# Shaping a nanobody against an SCP2 domain-containing protein

The target, from a Candidatus Lokiarchaeota archaeon: MGILDEIKSKLDVYKKASLENEGLKEEFEDMAMLDMDFLGQIILSDANAKLWLKFKEGKIDYGEGEINNPTLTFTTNLATFKGIIFGEVEISSAHEAGDVAFDGEPEILMDFQAITSVINEFLLN

The starting nanobody: DVQLQASGGGSVQAGGSLRLSCVASQNILLFSIMGWYRQVPGSQRERVALIKLRNTKPAGSVEGRFTISRDNAKNSIYLQMNNLKPEDSAVYYCRALDSRSYWGQGTQVTVSS

The site is mostly helical. Target residues Met31, Met33, Leu34, Met36, Met110, Ala114 and Val118 offer nonpolar surface among the acidic Glu27, Asp30, Asp35, Glu90, Asp111 and Glu121. Numbering is sequential along each chain, without an antibody scheme.

Every structure and binding outcome here is computed, not measured. Each trial alters the running best, initially the starting nanobody.

## 1. Position 95

The binder's Arg95, in CDR3, forms salt bridges with target Glu27 and Glu121. Is there any binding penalty from asparagine in its place?

Yes, a penalty is predicted, and the variant has no reliable modelled placement. A short, neutral amide probably cannot replace arginine's reach and charge.

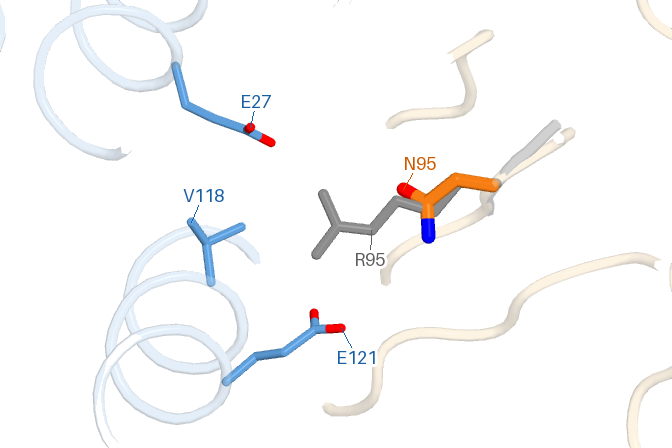
Asparagine in place of Arg95 near target Glu27, Val118 and Glu121, with the old side chain gray, the new orange and the target's residues blue. Dashes in these pictures mark polar contacts in a single prediction; the text follows the consensus of the predictions, so the two can differ.

## 2. Position 95 again

Is histidine in place of Arg95, the binder's link to target Glu27 and Glu121, favourable or unfavourable?

Unfavourable, the prediction says. Histidine only grazes target Glu27, and both salt bridges disappear. Like asparagine, it is shorter and mostly uncharged, which suggests this spot needs a long, positive side chain. Arg95 stays.

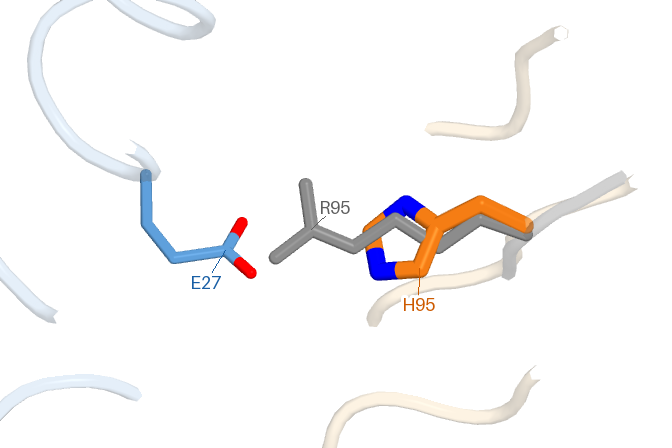
Histidine in place of Arg95 near target Glu27, with the old binder laid onto the new pose.

## 3. Position 98

The binder's Asp98, in CDR3, shares a backbone-to-backbone hydrogen bond with target Ala114. How does a variant with asparagine there fare against the running best?

It is predicted to fare better and becomes the running best. Asn98 only brushes target Gln113, Ala114 and Ser117, so contacts do not explain the gain. Shedding a negative charge near an acidic target may help.

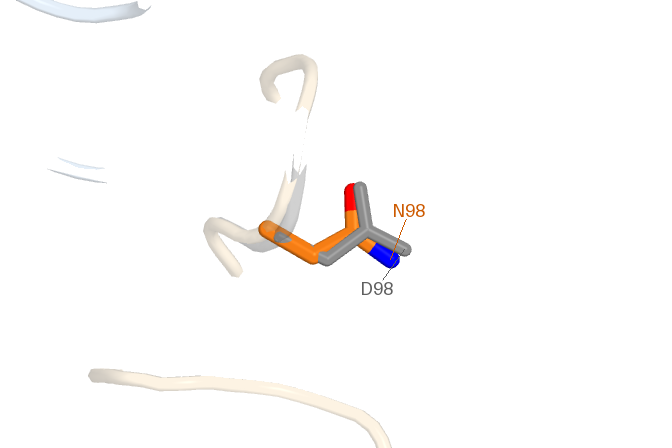
Asparagine in place of Asp98, with no target residue close enough to draw.

## 4. Positions 52, 54 and 57

In the binder's CDR2, Lys52 lies against target Leu34 and Met36, hydrogen-bonds to the Asp35 backbone and pairs with Asp111. Binder Arg54 touches target Met110, and Lys57 touches target Asp35. Would binding strengthen with arginine in place of Lys52 and aspartate in place of both Arg54 and Lys57?

No, it is expected to weaken. Arg52 preserves lysine's contacts, but Asp54 sits near the like charge of target Asp111, and Asp57 loses steady contact. The added acids are plausible culprits, though neither is tested alone.

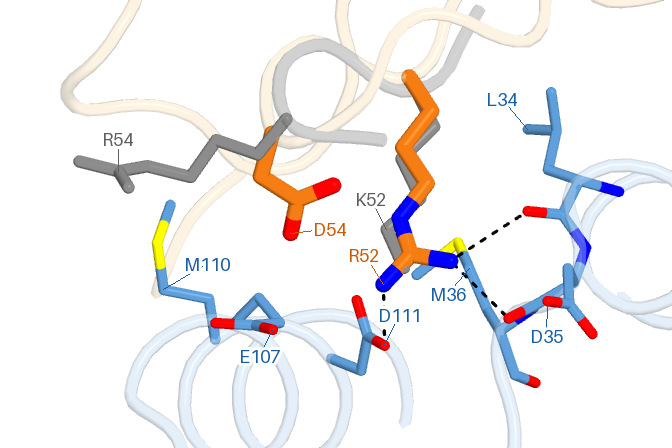
Arginine in place of Lys52 and aspartate in place of Arg54, near target Leu34, Asp35, Met110 and Asp111.

## 5. Positions 32, 52, 99 and 100

The binder's Ser32, in CDR1, meets target Met110 and hydrogen-bonds to Asp111, Lys52's salt-bridge partner. In CDR3, Ser99 hydrogen-bonds to target Glu90, while Arg100 skims target Ser117 and Glu121. Is there a penalty from threonine in place of Ser32, leucine in place of Lys52, tyrosine in place of Ser99 and lysine in place of Arg100?

Yes, a predicted penalty. Thr32 moves to target Ala114, Leu52 keeps only nonpolar contacts, Tyr99 rests against target Glu90 and Gln113, and Lys100 stays peripheral. Lost polar bonds may matter, but no single substitution can be blamed.

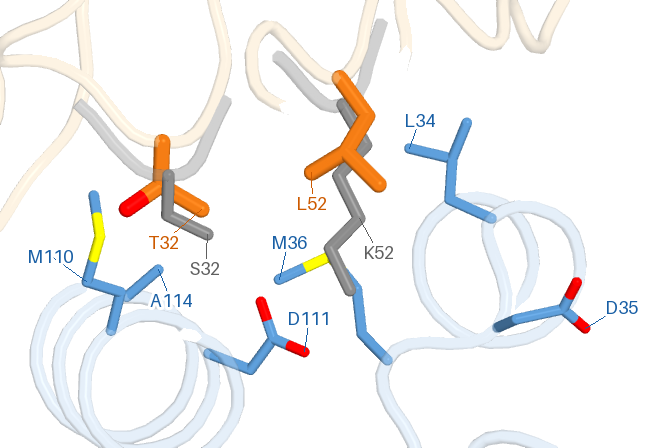
Leucine in place of Lys52 and threonine in place of Ser32, near target Leu34, Met36, Asp111 and Ala114.

## 6. Position 52

The binder's Lys52 touches target Leu34, Asp35, Met36 and Asp111. Is glutamate in its place favourable or unfavourable?

Strongly unfavourable, by prediction. Glu52 retains just a faint contact with target Leu34, and binder Ser32 loses target Met110 and Asp111. Repulsion from the nearby target aspartates is the likely reason.

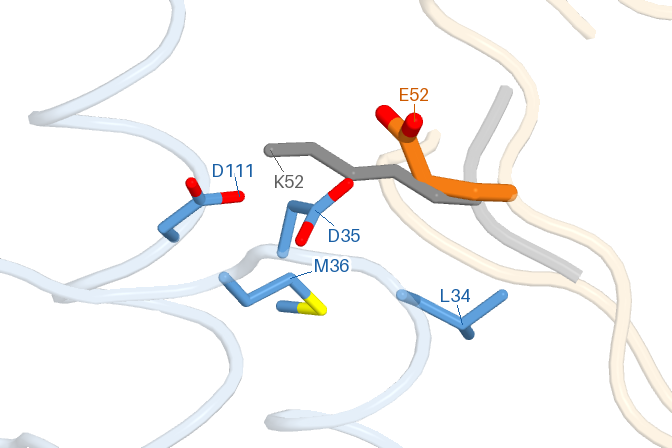
Glutamate in place of Lys52, near target Leu34, Asp35, Met36 and Asp111.

## 7. Positions 33, 50 and 55

The binder's Ile33, in CDR1, touches target Met36. In CDR2, Leu50 lies against target Glu27 and Asp30, and Asn55 grazes target Leu34. How does the binder fare with leucine in place of Ile33, threonine in place of Leu50 and isoleucine in place of Asn55?

Far worse, the modelling suggests. Leu33 adds contact with target Met31, but Thr50 and Ile55 hardly reach the target. The smaller threonine may leave a gap.

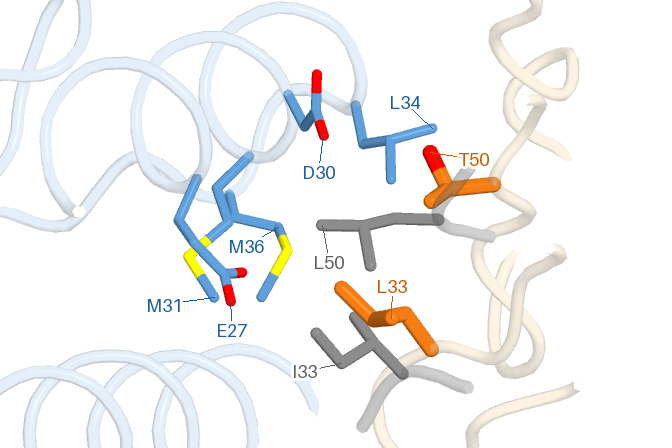
Leucine in place of Ile33 and threonine in place of Leu50, near target Glu27, Asp30, Met31 and Met36.

## 8. Positions 33, 52, 55 and 97

The binder's Ile33 meets target Met36, Lys52 pairs with target Asp111, Asn55 skims target Leu34, and Leu97 covers target Ala114 and Val118. Would binding strengthen with leucine in place of Ile33, histidine in place of Lys52, lysine in place of Asn55 and isoleucine in place of Leu97?

Yes, it is predicted to strengthen, and all four carry forward. Leu33 spans target Met31 and Met36, and Lys55 forms a salt bridge with target Asp35. His52 gives up lysine's salt bridge but stays against target Leu34 and Met36, while Ile97 keeps leucine's partners. The new contacts plausibly outweigh the loss, though credit belongs to the set.

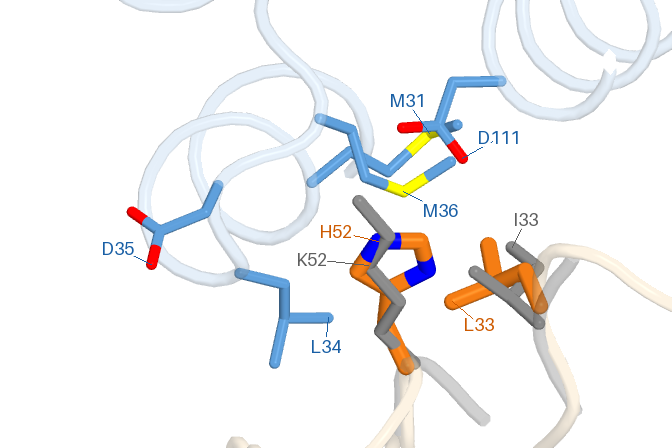
Histidine in place of Lys52 and leucine in place of Ile33, near target Met31, Leu34, Met36 and Asp111.

## 9. Positions 50, 52, 98 and 99

The binder's Leu50 and His52 share target Leu34, and His52 also meets target Met36. Asn98 now bonds backbone to backbone with target Ala114, and Ser99 bonds to target Glu90. Any penalty from isoleucine in place of Leu50, asparagine in place of His52, tyrosine in place of Asn98 and arginine in place of Ser99?

Yes, one is predicted. Ile50 stays engaged and Asn52 bonds to target Leu34's backbone, but Tyr98 and Arg99 lose their predecessors' hydrogen bonds. Binder positions 33 and 52 both release target Met36, which may add to the cost.

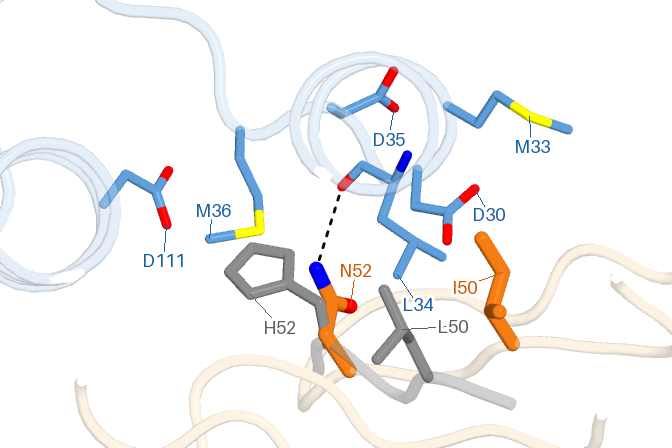
Asparagine in place of His52 and isoleucine in place of Leu50, near target Asp30, Leu34 and Met36.

## 10. Position 33

The binder's Leu33 rests against target Met31 and Met36. Is proline in its place favourable or unfavourable?

It is computed to be very unfavourable. The binder shifts, Pro33 trades target Met31 for Ala114, and binder Ser32 loses its contacts. Proline's short ring and constrained backbone probably disturb how CDR1 sits.

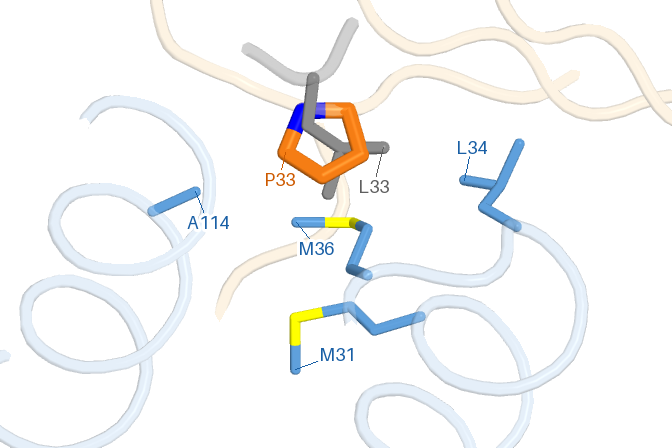
Proline in place of Leu33, near target Met31, Leu34, Met36 and Ala114.

## 11. Positions 33, 52, 97 and 101

The binder's Leu33 and His52 share target Met36, Ile97 covers target Ala114 and Val118, and Ser101 hydrogen-bonds to target Glu121. How does it fare with arginine in place of both Leu33 and Ile97, lysine in place of His52 and threonine in place of Ser101?

Much worse, in the prediction. Salt bridges form from Arg33 to target Glu27, Lys52 to target Glu107 and Asp111, and Arg97 to target Glu121. Yet the binder shifts and Thr101 disengages. Charge pairs apparently cannot make up for a disrupted nonpolar fit.

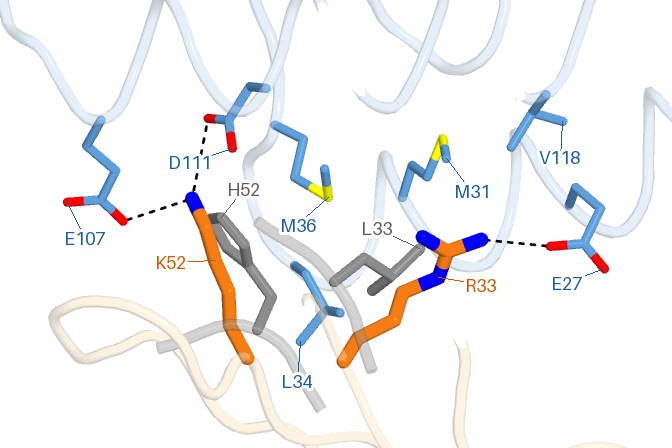
Lysine in place of His52 and arginine in place of Leu33, near target Glu27, Met31, Glu107 and Asp111.

## 12. Positions 29, 50 and 99

The binder's Leu29, in CDR1, brushes target Met110, Leu50 touches target Leu34, and Ser99 bonds to target Glu90. Would tyrosine in place of Leu29, arginine in place of Leu50 and lysine in place of Ser99 strengthen binding?

No, it is predicted to weaken sharply. Tyr29 remains marginal, Arg50 pairs with target Glu27 and Asp30, and Lys99 pairs with target Glu90. Position 50 loses target Leu34, perhaps another poor exchange of nonpolar contact for charge.

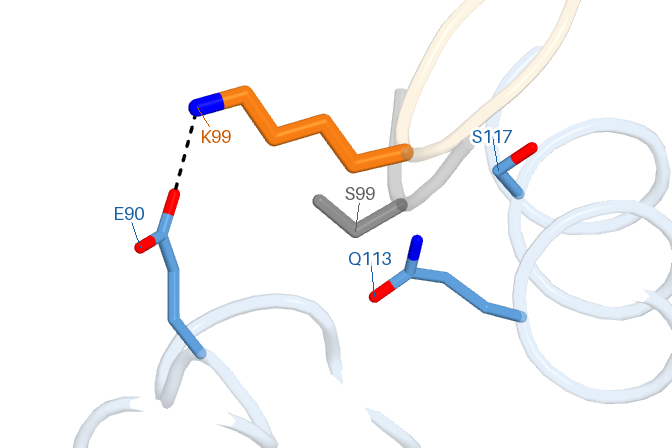
Lysine in place of Ser99, near target Glu90, Gln113 and Ser117.

## 13. Positions 32, 57 and 58

The binder's Ser32 touches target Met110 and bonds to Asp111. Lys57 now lies along target Asp30, Met33 and Leu34, pairing with Asp30, while Pro58 has no lasting contact. Any penalty from alanine in place of Ser32, leucine in place of Lys57 and tyrosine in place of Pro58?

None; a gain is predicted, and this becomes the running best. Ala32 and Leu57 keep the same surface contacts without the polar bonds, and Tyr58 stays clear of the target. Leucine may suit target Met33 and Leu34 better, but its contribution is not isolated.

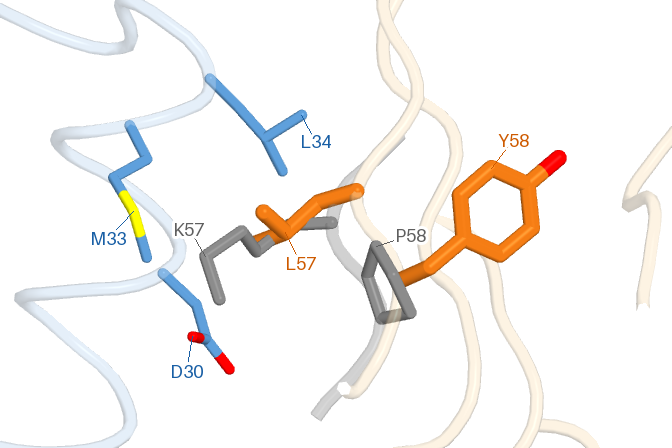
Leucine in place of Lys57 and tyrosine in place of Pro58, near target Asp30, Met33 and Leu34.

## 14. Positions 57, 98 and 101

The binder's Leu57 covers target Asp30, Met33 and Leu34, while Asn98 and Ser101 make backbone hydrogen bonds to target Ala114 and Glu121, respectively. Are glutamine in place of Leu57, aspartate in place of Asn98 and leucine in place of Ser101 favourable together?

They are predicted to be unfavourable. Gln57 loses target Asp30, and Leu101 swaps its hydrogen bond for contact with target Ser117, Val118 and Glu121. Asp98 keeps its bond but restores the charge removed in trial 3, a possible contributor.

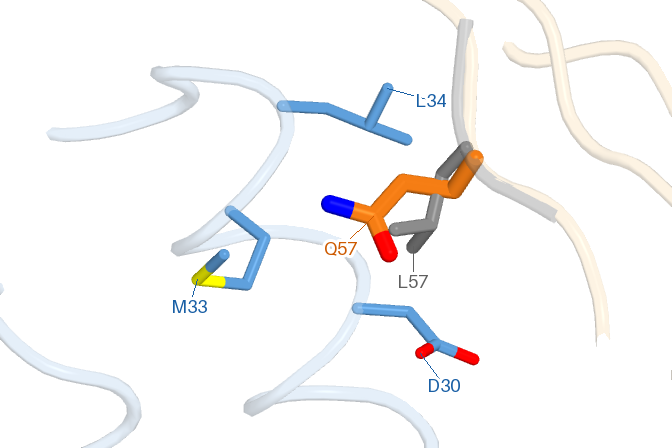
Glutamine in place of Leu57, near target Asp30, Met33 and Leu34.

## 15. Positions 29, 33, 50 and 95

The binder's Leu29 skims target Met110, Leu33 meets target Met31 and Met36, Leu50 meets target Asp30 and Leu34, and Arg95 pairs with target Glu27. How does it fare with valine in place of Leu29, phenylalanine in place of Leu33, methionine in place of Leu50 and tyrosine in place of Arg95?

It is modelled as far worse. Val29 and Phe33 keep the old partners, but Met50 and Tyr95 make only slight contact. Losing arginine's salt bridge probably contributes, as in trial 2.

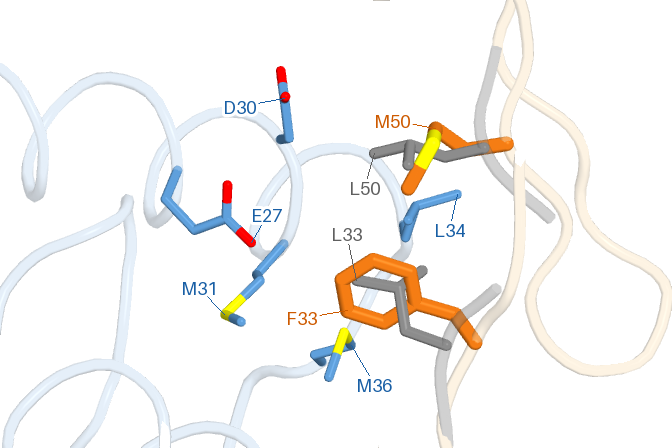
Phenylalanine in place of Leu33 and methionine in place of Leu50, near target Asp30, Met31, Leu34 and Met36.

## 16. Position 97

The binder's Ile97 sits against target Ala114 and Val118. Would glycine in its place strengthen binding?

No, a large loss is expected. Gly97 holds no steady contact. Without a side chain, it presumably leaves this nonpolar patch uncovered and may loosen CDR3.

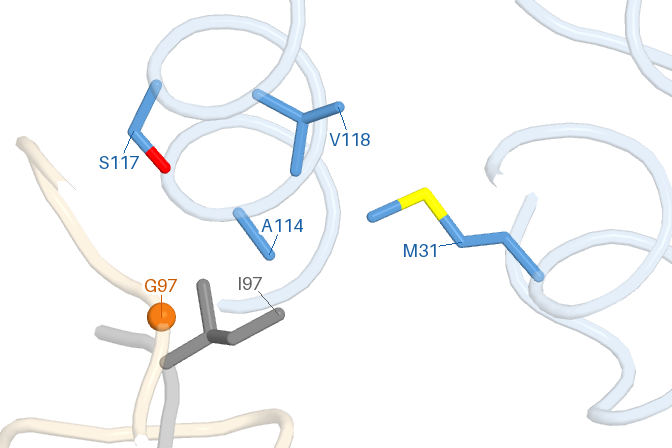
Glycine in place of Ile97, near target Met31, Ala114, Ser117 and Val118.

## 17. Positions 52, 55 and 100

The binder's His52 touches target Leu34 and Met36, Lys55 pairs with target Asp35, and Arg100 grazes target Ser117 and Glu121. Any penalty from arginine in place of His52, asparagine in place of Lys55 and serine in place of Arg100?

None is predicted, and no bonus either, so the running best stands. Arg52 adds a salt bridge to target Asp111 and hydrogen bonds to the target backbone. Asn55 holds target Asp35 by a hydrogen bond instead, and Ser100 stays peripheral. Gains and losses may cancel.

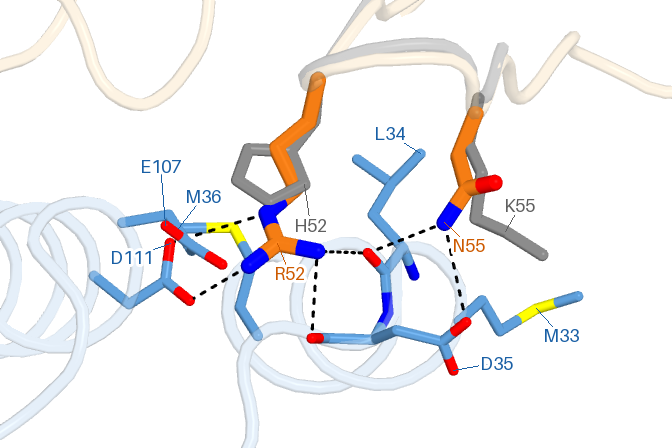
Arginine in place of His52 and asparagine in place of Lys55, near target Leu34, Asp35, Met36 and Asp111.

## 18. Positions 52, 57 and 98

The binder's His52 meets target Leu34 and Met36, Leu57 covers target Asp30, Met33 and Leu34, and Asn98 bonds to target Ala114. Are methionine in place of His52, tyrosine in place of Leu57 and glutamine in place of Asn98 favourable or unfavourable?

Highly unfavourable, by prediction. The variant settles into no trustworthy arrangement, so contacts cannot reveal the cause.

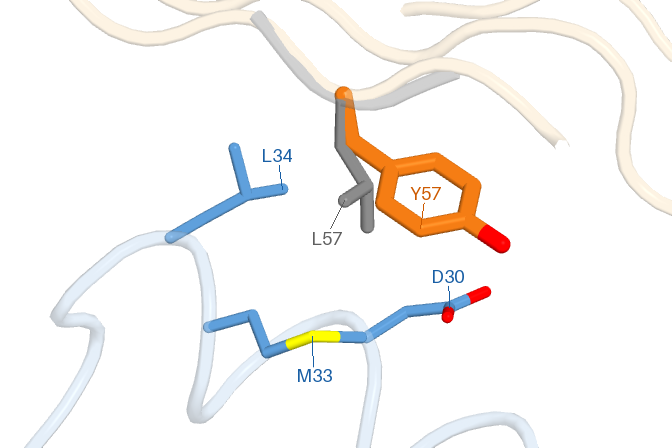
Tyrosine in place of Leu57 near target Asp30, Met33 and Leu34, with the variant laid onto the earlier design's pose.

## Which design comes out best?

The design from trial 13, which also carries the substitutions of trials 3 and 8, is predicted to bind far better than the start, with a confidently modelled interface.

Its sequence: DVQLQASGGGSVQAGGSLRLSCVASQNILLFALMGWYRQVPGSQRERVALIHLRKTLYAGSVEGRFTISRDNAKNSIYLQMNNLKPEDSAVYYCRAINSRSYWGQGTQVTVSS

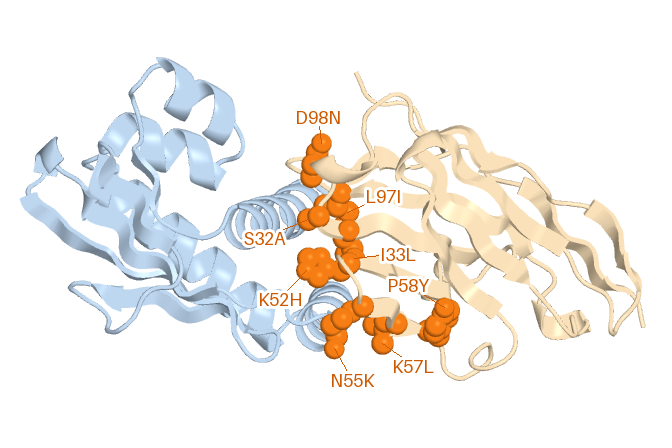
The final complex, with the target pale blue, the binder pale orange and side chains that differ from the start as orange spheres.

## What does this target want from a binder?

The predictions favour aliphatic side chains over its nonpolar patches: binder Leu33 against target Met31 and Met36, Leu50 and Leu57 around target Leu34, Ile97 against target Ala114 and Val118, and a small Ala32 beside target Met110. Binder position 52 also covers target Leu34 and Met36, with histidine or arginine appearing workable. Many of these preferences rest on combined substitutions.

For the acidic surface, they favour binder Arg95 at target Glu27, with Arg47 and Lys55 pairing with target Asp30 and Asp35. Binder Asn98, Ser99 and Ser101 supply hydrogen bonds from small, neutral residues.

They disfavour acids at binder positions 52 and 98, proline at 33, glycine at 97 and replacing Arg95. Variants that put arginine at 33, 50 or 97 are predicted to bind much worse despite new salt bridges, so positive charge seems most useful where it leaves the nonpolar contacts intact.